Q: The starting design is a nanobody against an EthD domain-containing protein from Mycosphaerellales.

Target sequence: MVYQFMVFAPRKAGITHEYFKQRYERHMQMIEGLCKGAEPLSHTRFYPIHDSNTDKPVLLAGEPGENDYSTIVLMEFQDEAAFQRFYQSLLTEEANDKILADEAGFWERKGMKAFAVESCKTWGS

Starting nanobody: QVQLQESGGGLVQAGGSLRLSCAAAGRTSDTYNYGWFRQAPGKEREFVGTMAGLWGFTYYADSVKGRFIISRDNAKNTVYLQMNSLKPEDTAVYYCAAGRGEVDTPSSYAYWGQGTQVTVSS

The two are predicted to dock like this:
């Protein structure tokens, strides 16, 4: 079975959700170039729909949080070793510095959480 | 330019727990990997686990997975190694290290602490 994990990322204070989304999509172009040869099977960004007047997530249920996430990312790898090769490809001094400098412009790192997950389905393929 | 000091070592019975601390001072950075290594008498230093730079993901040697947990208190510039379900073979001097690059490779770590002794009695 594939190795999957999710990252929950809030945006940096003082930016809009649309700006965050645009920056993250550009960020992924940089990541793709830096991890060449060690790419995940997939890297999917889920951006919660935001209210255009308040710039807050449109909650279908639940209470608003203090640091709502601006994206939820699902990553998939062949196995845990493939994930480790991907992460290590980004830990070189050059790659690490470039990634952190770019992230500082759109992402609130202190609020990030990541979990390895198991997926189970009731319906679908 | 980074100084590392381990503490929290001691004598504990098999099955017990112990938490090591690694206090970092100087020009510390969120970009460093903060690794734990150990060296038993007559053996080579071996990788225990690390909290990697960039995003802070943790990696562990197979021999300690599920028993050891690395965490960090950024306000205190301190990295912890929580050791649970300790076994006699965990007896070693434990070293904290900081560096960039590959997480399980000692030569990737430029800065090392002095070590703290952990002894697990049967």
């Amino acid at each position: 079975m594939v190795y999957q994990f999710m990252v929950f990322a809030p945006r940096k204070a003082g930016i809009t959700h649309e700006y965050f989304k645009q920056r993250y999509e550009r960020h992924m172009q940089m990541i793709e170039g830096l991890c060449k040869g060690a790419e995940p099977l997939s890297h999917t960004r889920f951006y919660p729909i935001h209210d255009s007047n308040t710039d807050k997530p449109v909650l279908l249920a639940g209470e608003p949080g203090e640091n709502d996430y601006s994206t939820i990312v699902l990553m998939e790898f062949q196995d845990e070793a493939a994930f480790q090769r991907f992460y290590q490809s980004l830990l070189t001094e050059e790659a690490n510095d470039k990634i952190l400098a770019d992230e500082a412009g759109f992402w609130e790192r202190k609020g990030m959480k990541a979990f390895a997950v198991e997926s189970c389905k009731t319906w679908g393929s | 330019q980074v100084q590392l000091q381990e503490s929290g070592g001691g004598l504990v019975q098999a099955g017990g727990s112990l938490r090591l601390s690694c206090a970092a001072a100087g020009r510390t950075s969120d970009t460093y990997n903060y690794g734990w290594f150990r060296q038993a008498p007559g053996k080579e230093r071996e990788f225990v686990g690390t909290m990697a730079g960039l995003w802070g993901f943790t990696y562990y040697a197979d021999s300690v997975k599920g028993r050891f947990i690395i965490s960090r208190d950024n306000a205190k510039n301190t990295v912890y190694l929580q050791m649970n379900s300790l076994k006699p073979e965990d007896t070693a001097v434990y070293y904290c290290a900081a560096g960039r690059g590959e997480v399980d490779t000692p030569s990737s770590y430029a800065y090392w602490g002095q070590g703290t002794q952990v002894t697990v009695s049967s």

How does it sit on the target?

A: Every structure and binding outcome here is a computed prediction, with no measurement behind it. Residues are numbered sequentially along each chain, not by an antibody scheme.

The nanobody's CDR2 loop lays Leu54, Trp55 and Phe57 against a mostly helical, largely hydrophobic surface, and its backbone hydrogen-bonds to target Tyr87. In CDR1, Asp30 forms a salt bridge with target Arg109. In CDR3, Arg100 pairs with target Glu93 and Asp97, while framework Lys65 reaches target Glu80. This design is the current lead, and each round is compared with whichever design holds that place.

Q: What happens with tryptophan's smaller aromatic relative, phenylalanine, in place of binder Trp55?

A: Predicted affinity falls sharply. The tryptophan rests against target Phe86, Tyr87 and Leu90 and hydrogen-bonds to Glu103, whereas the variant cannot be placed reliably. Phenylalanine lacks both the indole's breadth and its NH donor, and either loss could matter.

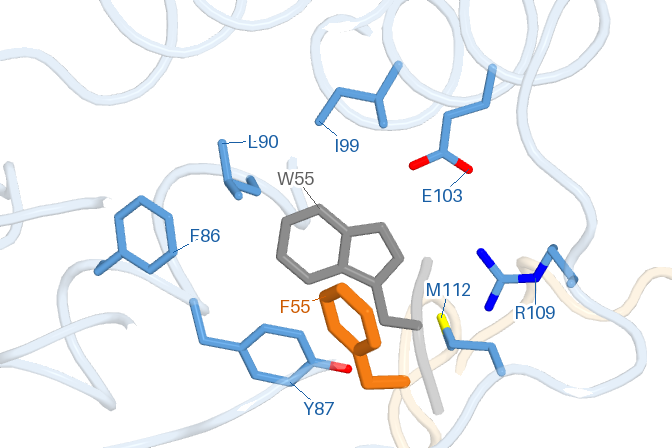
Phenylalanine (orange) in place of binder Trp55 (gray), with target residues in blue, including Tyr87, Leu90 and Glu103. Dashes in these pictures mark polar contacts in a single prediction; the text goes by what most predictions agree on, which may be fewer bonds.

Q: And tryptophan in place of binder Gly53?

A: That is expected to hurt badly. The glycine's backbone hydrogen-bonds to target Tyr87, and with tryptophan no dependable binding mode emerges. The loop probably lacks room for so large a side chain, or needs glycine's backbone freedom.

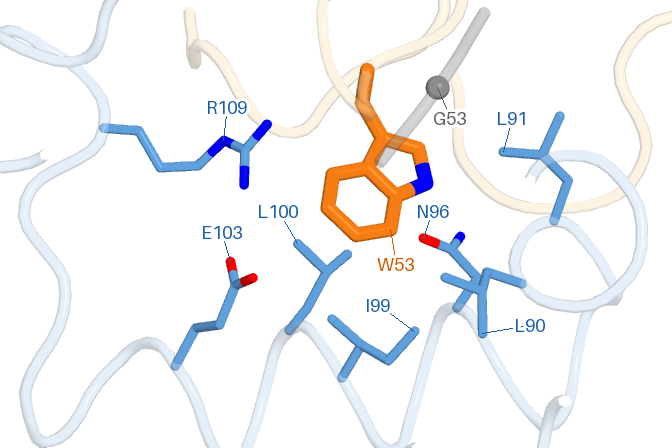
Tryptophan in place of binder Gly53, near target Leu90, Leu91 and Asn96.

Q: What about valine in place of binder Leu54?

A: It is predicted to be harmless, but brings no gain, so leucine stays. Leucine touches target Tyr87, Leu90, Ile99 and Leu100. Valine keeps the last two, meets Asn96 and Arg109, and shifts its backbone hydrogen bond from Arg109 to Asn96. Neighbouring contacts are both gained and lost, suggesting that the loop can adjust around a smaller hydrophobic residue.

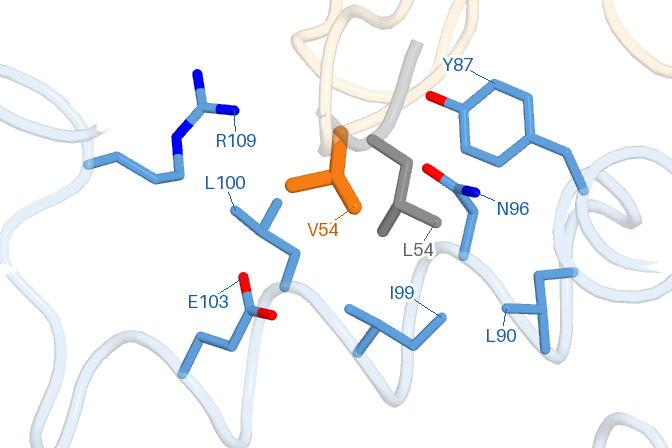
Valine in place of binder Leu54, near target Asn96, Ile99 and Leu100.

Q: In CDR1, how does glutamate in place of Asn33 fare?

A: The mutation is predicted to destabilize the complex greatly. Asparagine only grazes target Leu91, so its contacts do little to explain why the variant has no trustworthy placement. A charge beside that hydrophobic residue may be costly.

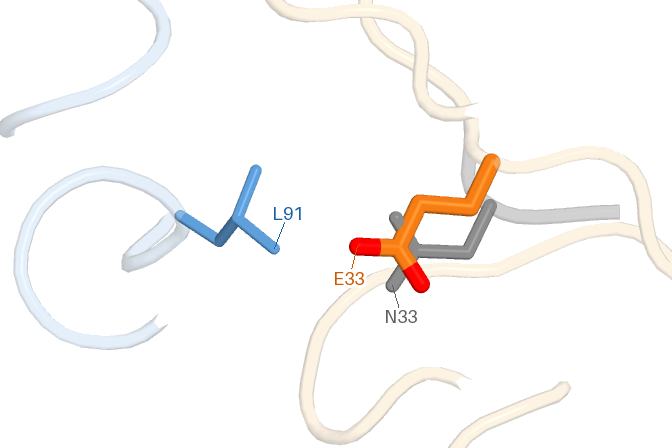
Glutamate in place of binder Asn33, beside target Leu91.

Q: What does aspartate in place of binder Phe57 do?

A: Predicted affinity falls steeply. The phenyl ring nestles among target Phe5, Phe83, Tyr87 and Ala114, and the variant finds no convincing fit. A short carboxylate would likely leave this nonpolar pocket unfilled while paying to shed water.

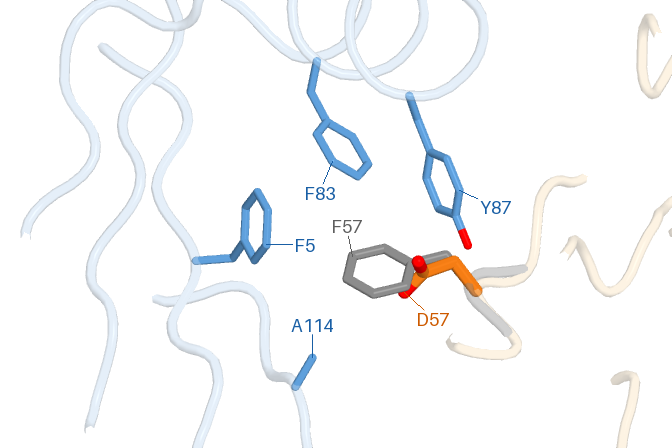
Aspartate in place of binder Phe57, overlaid on the earlier design's pose, with target Phe5, Phe83, Tyr87 and Ala114.

Q: And serine in place of binder Leu54?

A: Serine is predicted to be very harmful. Where leucine covers target Leu90, Ile99 and Leu100, the variant's placement is uncertain. Since valine is tolerated, this position seems to need nonpolar bulk more than leucine's exact shape.

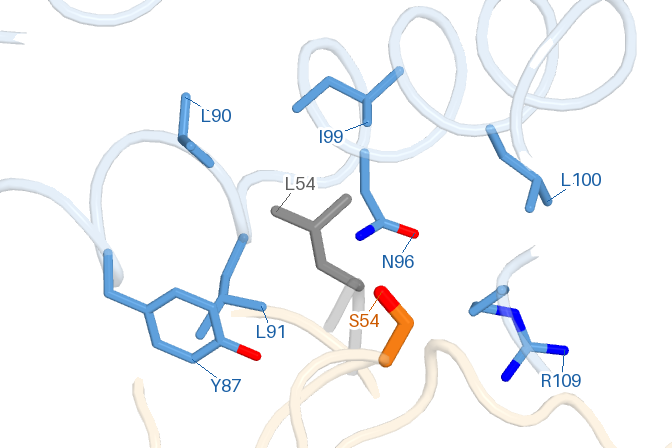
Serine in place of binder Leu54, near target Leu90, Ile99 and Leu100.

Q: In CDR3, what comes of lysine in place of Arg100?

A: Predicted affinity is essentially unchanged. Like arginine, lysine lies against target Glu93 and forms salt bridges with Glu93 and Asp97, so either positive charge appears to serve in this design. The starting sequence remains the current lead.

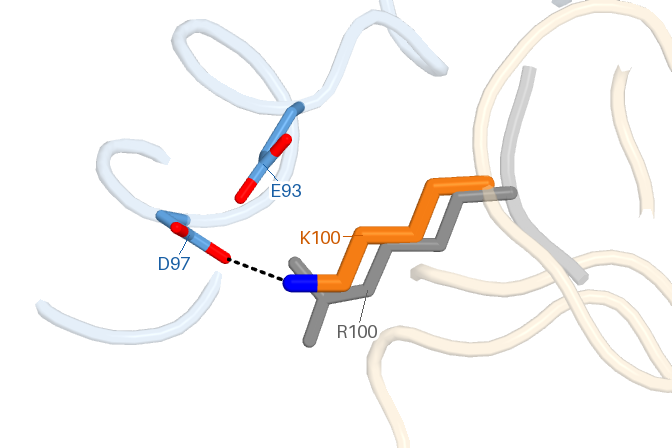
Lysine in place of binder Arg100, with target Glu93 and Asp97.

Q: Next door, what about aspartate in place of Gly101?

A: Predicted affinity rises, and this variant becomes the current lead. Glycine only brushes target Leu91. With aspartate, the binder's backbone hydrogen-bonds to target Gln88 and to the backbone of Leu91, and binder Glu102 also settles against Gln88. Because the new bonds use the main chain, the benefit may come from loop positioning more than from charge.

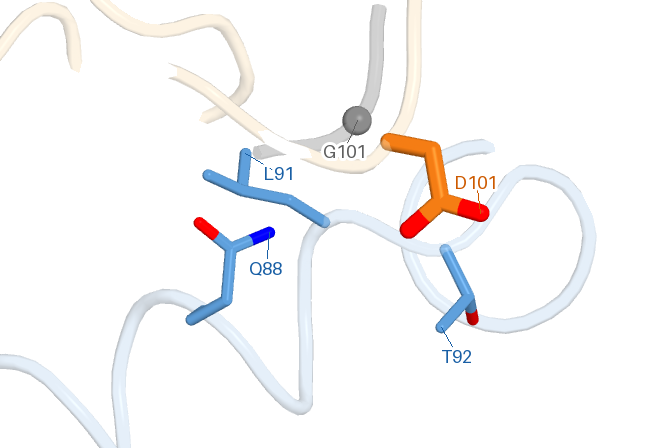
Aspartate in place of binder Gly101, with target Gln88, Leu91 and Thr92.

Q: With Asp101 carried forward, how does lysine in place of binder Leu54 do?

A: It is expected to hurt severely. Leucine contacts target Leu90, Ile99 and Leu100, while lysine yields no credible complex. Its charge would probably sit poorly in that greasy patch, especially near target Arg109.

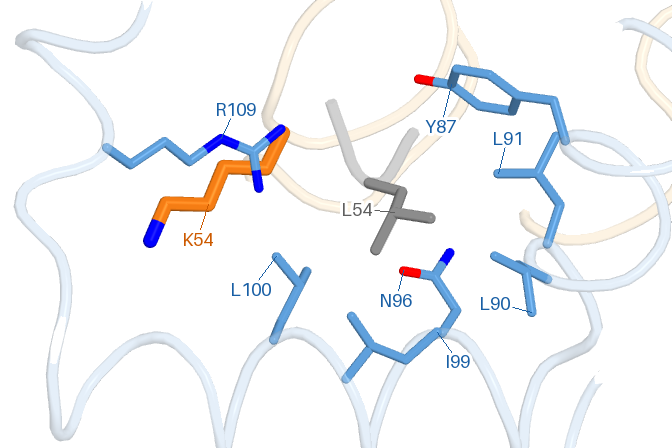
Lysine in place of binder Leu54, overlaid on the earlier design's pose, near target Leu90, Ile99, Leu100 and Arg109.

Q: And glutamate in place of binder Phe57?

A: Predicted affinity falls far below that of the current lead. The ring's contacts with target Phe83, Tyr87 and Ala114 give way to an unresolved arrangement. Glutamate is longer than aspartate, but presumably faces the same cost of burying a charge.

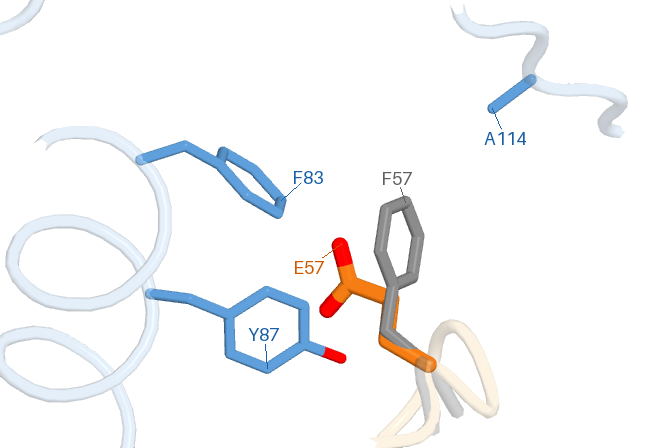
Glutamate in place of binder Phe57, overlaid on the earlier design's pose, with target Phe83, Tyr87 and Ala114.

Q: What follows from valine in place of binder Gly56?

A: This is predicted to destabilize the complex strongly. The glycine's backbone hydrogen-bonds to target Tyr87, and the variant has no well-defined position on the target. A branched side chain may distort the turn that presents this bond.

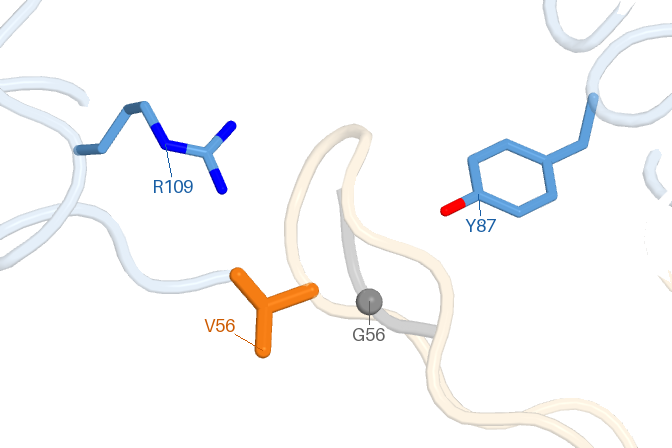
Valine in place of binder Gly56, with target Tyr87 and Arg109.

Q: How about leucine in place of binder Tyr59?

A: Predicted affinity holds about level, and tyrosine stays. Leucine keeps the contacts with target Gln84 and Tyr87 and adds Gln88, while several backbone hydrogen bonds are exchanged elsewhere. The aromatic ring and hydroxyl therefore seem dispensable here.

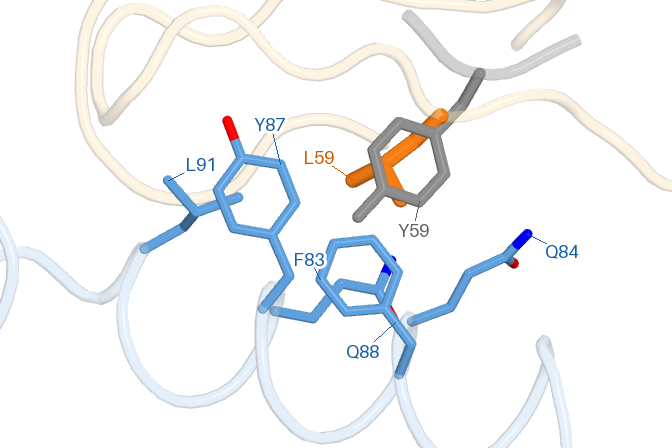
Leucine in place of binder Tyr59, near target Gln84, Tyr87 and Gln88.

Q: And leucine in place of binder Phe57?

A: That mutation is predicted to be highly harmful. Phenylalanine fits against target Phe83, Tyr87 and Ala114, but the leucine variant cannot be positioned with any certainty. Hydrophobicity alone appears insufficient, and the pocket probably favors a larger, flat aromatic ring.

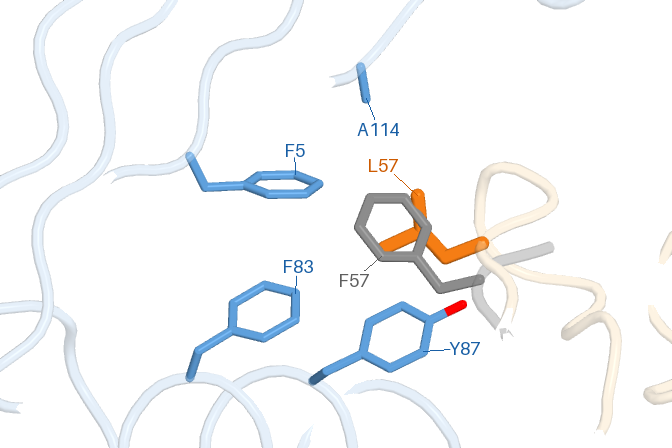
Leucine in place of binder Phe57, with target Phe5, Phe83, Tyr87 and Ala114.

Q: What does a round with isoleucine in place of binder Val103 show?

A: Isoleucine is expected to help, and it joins Asp101 in the current lead. Both valine and isoleucine hydrogen-bond through their backbone to target Gln88, so the local contacts do not explain the gain. Binder Arg100, however, gains a hydrogen bond to the backbone of target Glu93, which hints at a small shift in CDR3.

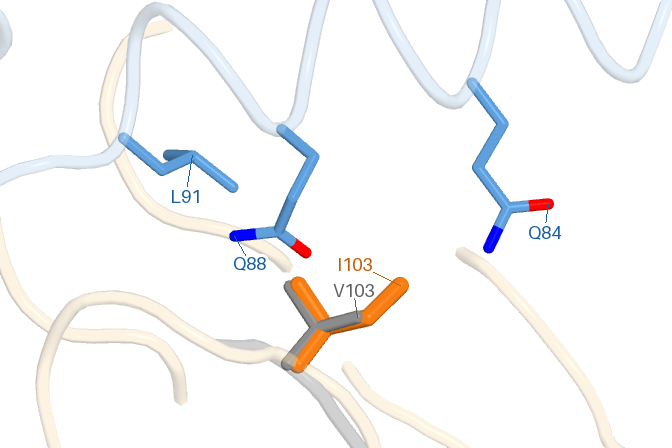
Isoleucine in place of binder Val103, with target Gln84, Gln88 and Leu91.

Q: Back in CDR1, what about alanine in place of Thr31?

A: It is predicted to stabilize the complex and is also carried forward. Alanine keeps the backbone hydrogen bond to target Asn96 but gives up threonine's packing against it, while binder Asp30 gains contact with target Leu100. The smaller side chain may let the loop settle more comfortably.

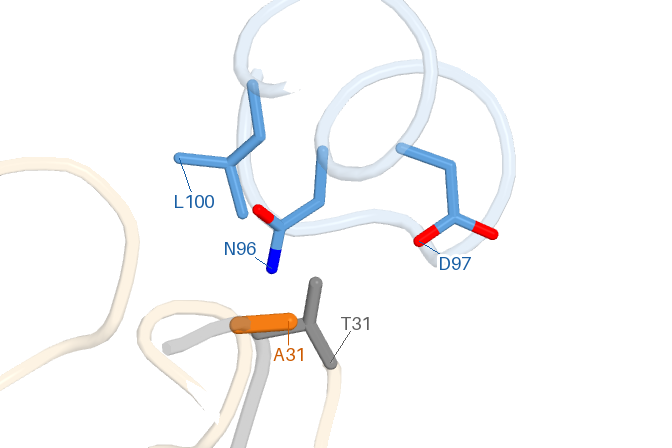
Alanine in place of binder Thr31, with target Asn96, Asp97 and Leu100.

Q: On this background, what does lysine in place of binder Arg100 do?

A: Predicted affinity falls sharply, so arginine stays. Lysine still touches target Glu93 and pairs with Asp97, but loses the hydrogen bond to the Glu93 backbone. That bond is absent in the earlier round where the same mutation is neutral, which may explain the difference. A substitution tolerated in one design can become costly once its surroundings change.

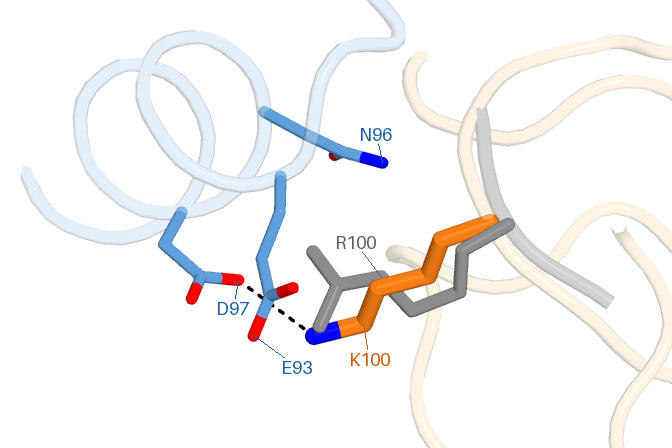
Lysine in place of binder Arg100, with target Glu93, Asn96 and Asp97.

Q: Which design comes out best overall?

A: The one with alanine in place of Thr31, aspartate in place of Gly101 and isoleucine in place of Val103. Its predicted affinity is far above that of the start, and its interface is modelled with confidence.

Final nanobody: QVQLQESGGGLVQAGGSLRLSCAAAGRTSDAYNYGWFRQAPGKEREFVGTMAGLWGFTYYADSVKGRFIISRDNAKNTVYLQMNSLKPEDTAVYYCAAGRDEIDTPSSYAYWGQGTQVTVSS

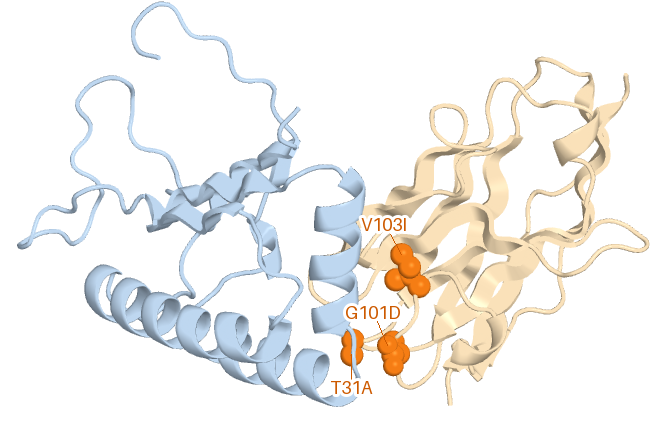
The whole final complex, with the target pale blue, the binder pale orange and the changed side chains of Ala31, Asp101 and Ile103 as orange spheres.

Q: So what does this target want from a binder?

A: The predictions favor a hydrophobic CDR2 built around target Tyr87. On the binder, that means tryptophan at 55, able to reach target Glu103, and an aromatic ring at 57 for the pocket by target Phe83. Position 54 takes an aliphatic residue such as leucine or valine, and 59 accepts tyrosine or leucine.

Around that core, they favor a small alanine at binder position 31, with Asp101 and Ile103 in a CDR3 whose backbone meets target Gln88 and Leu91. In that setting, arginine is preferred at 100, where it engages both target Asp97 and the Glu93 backbone.

They disfavor polar or charged residues at binder position 54, a smaller ring at 55, acids or leucine at 57, glutamate at 33, and bulky replacements for the glycines at 53 and 56.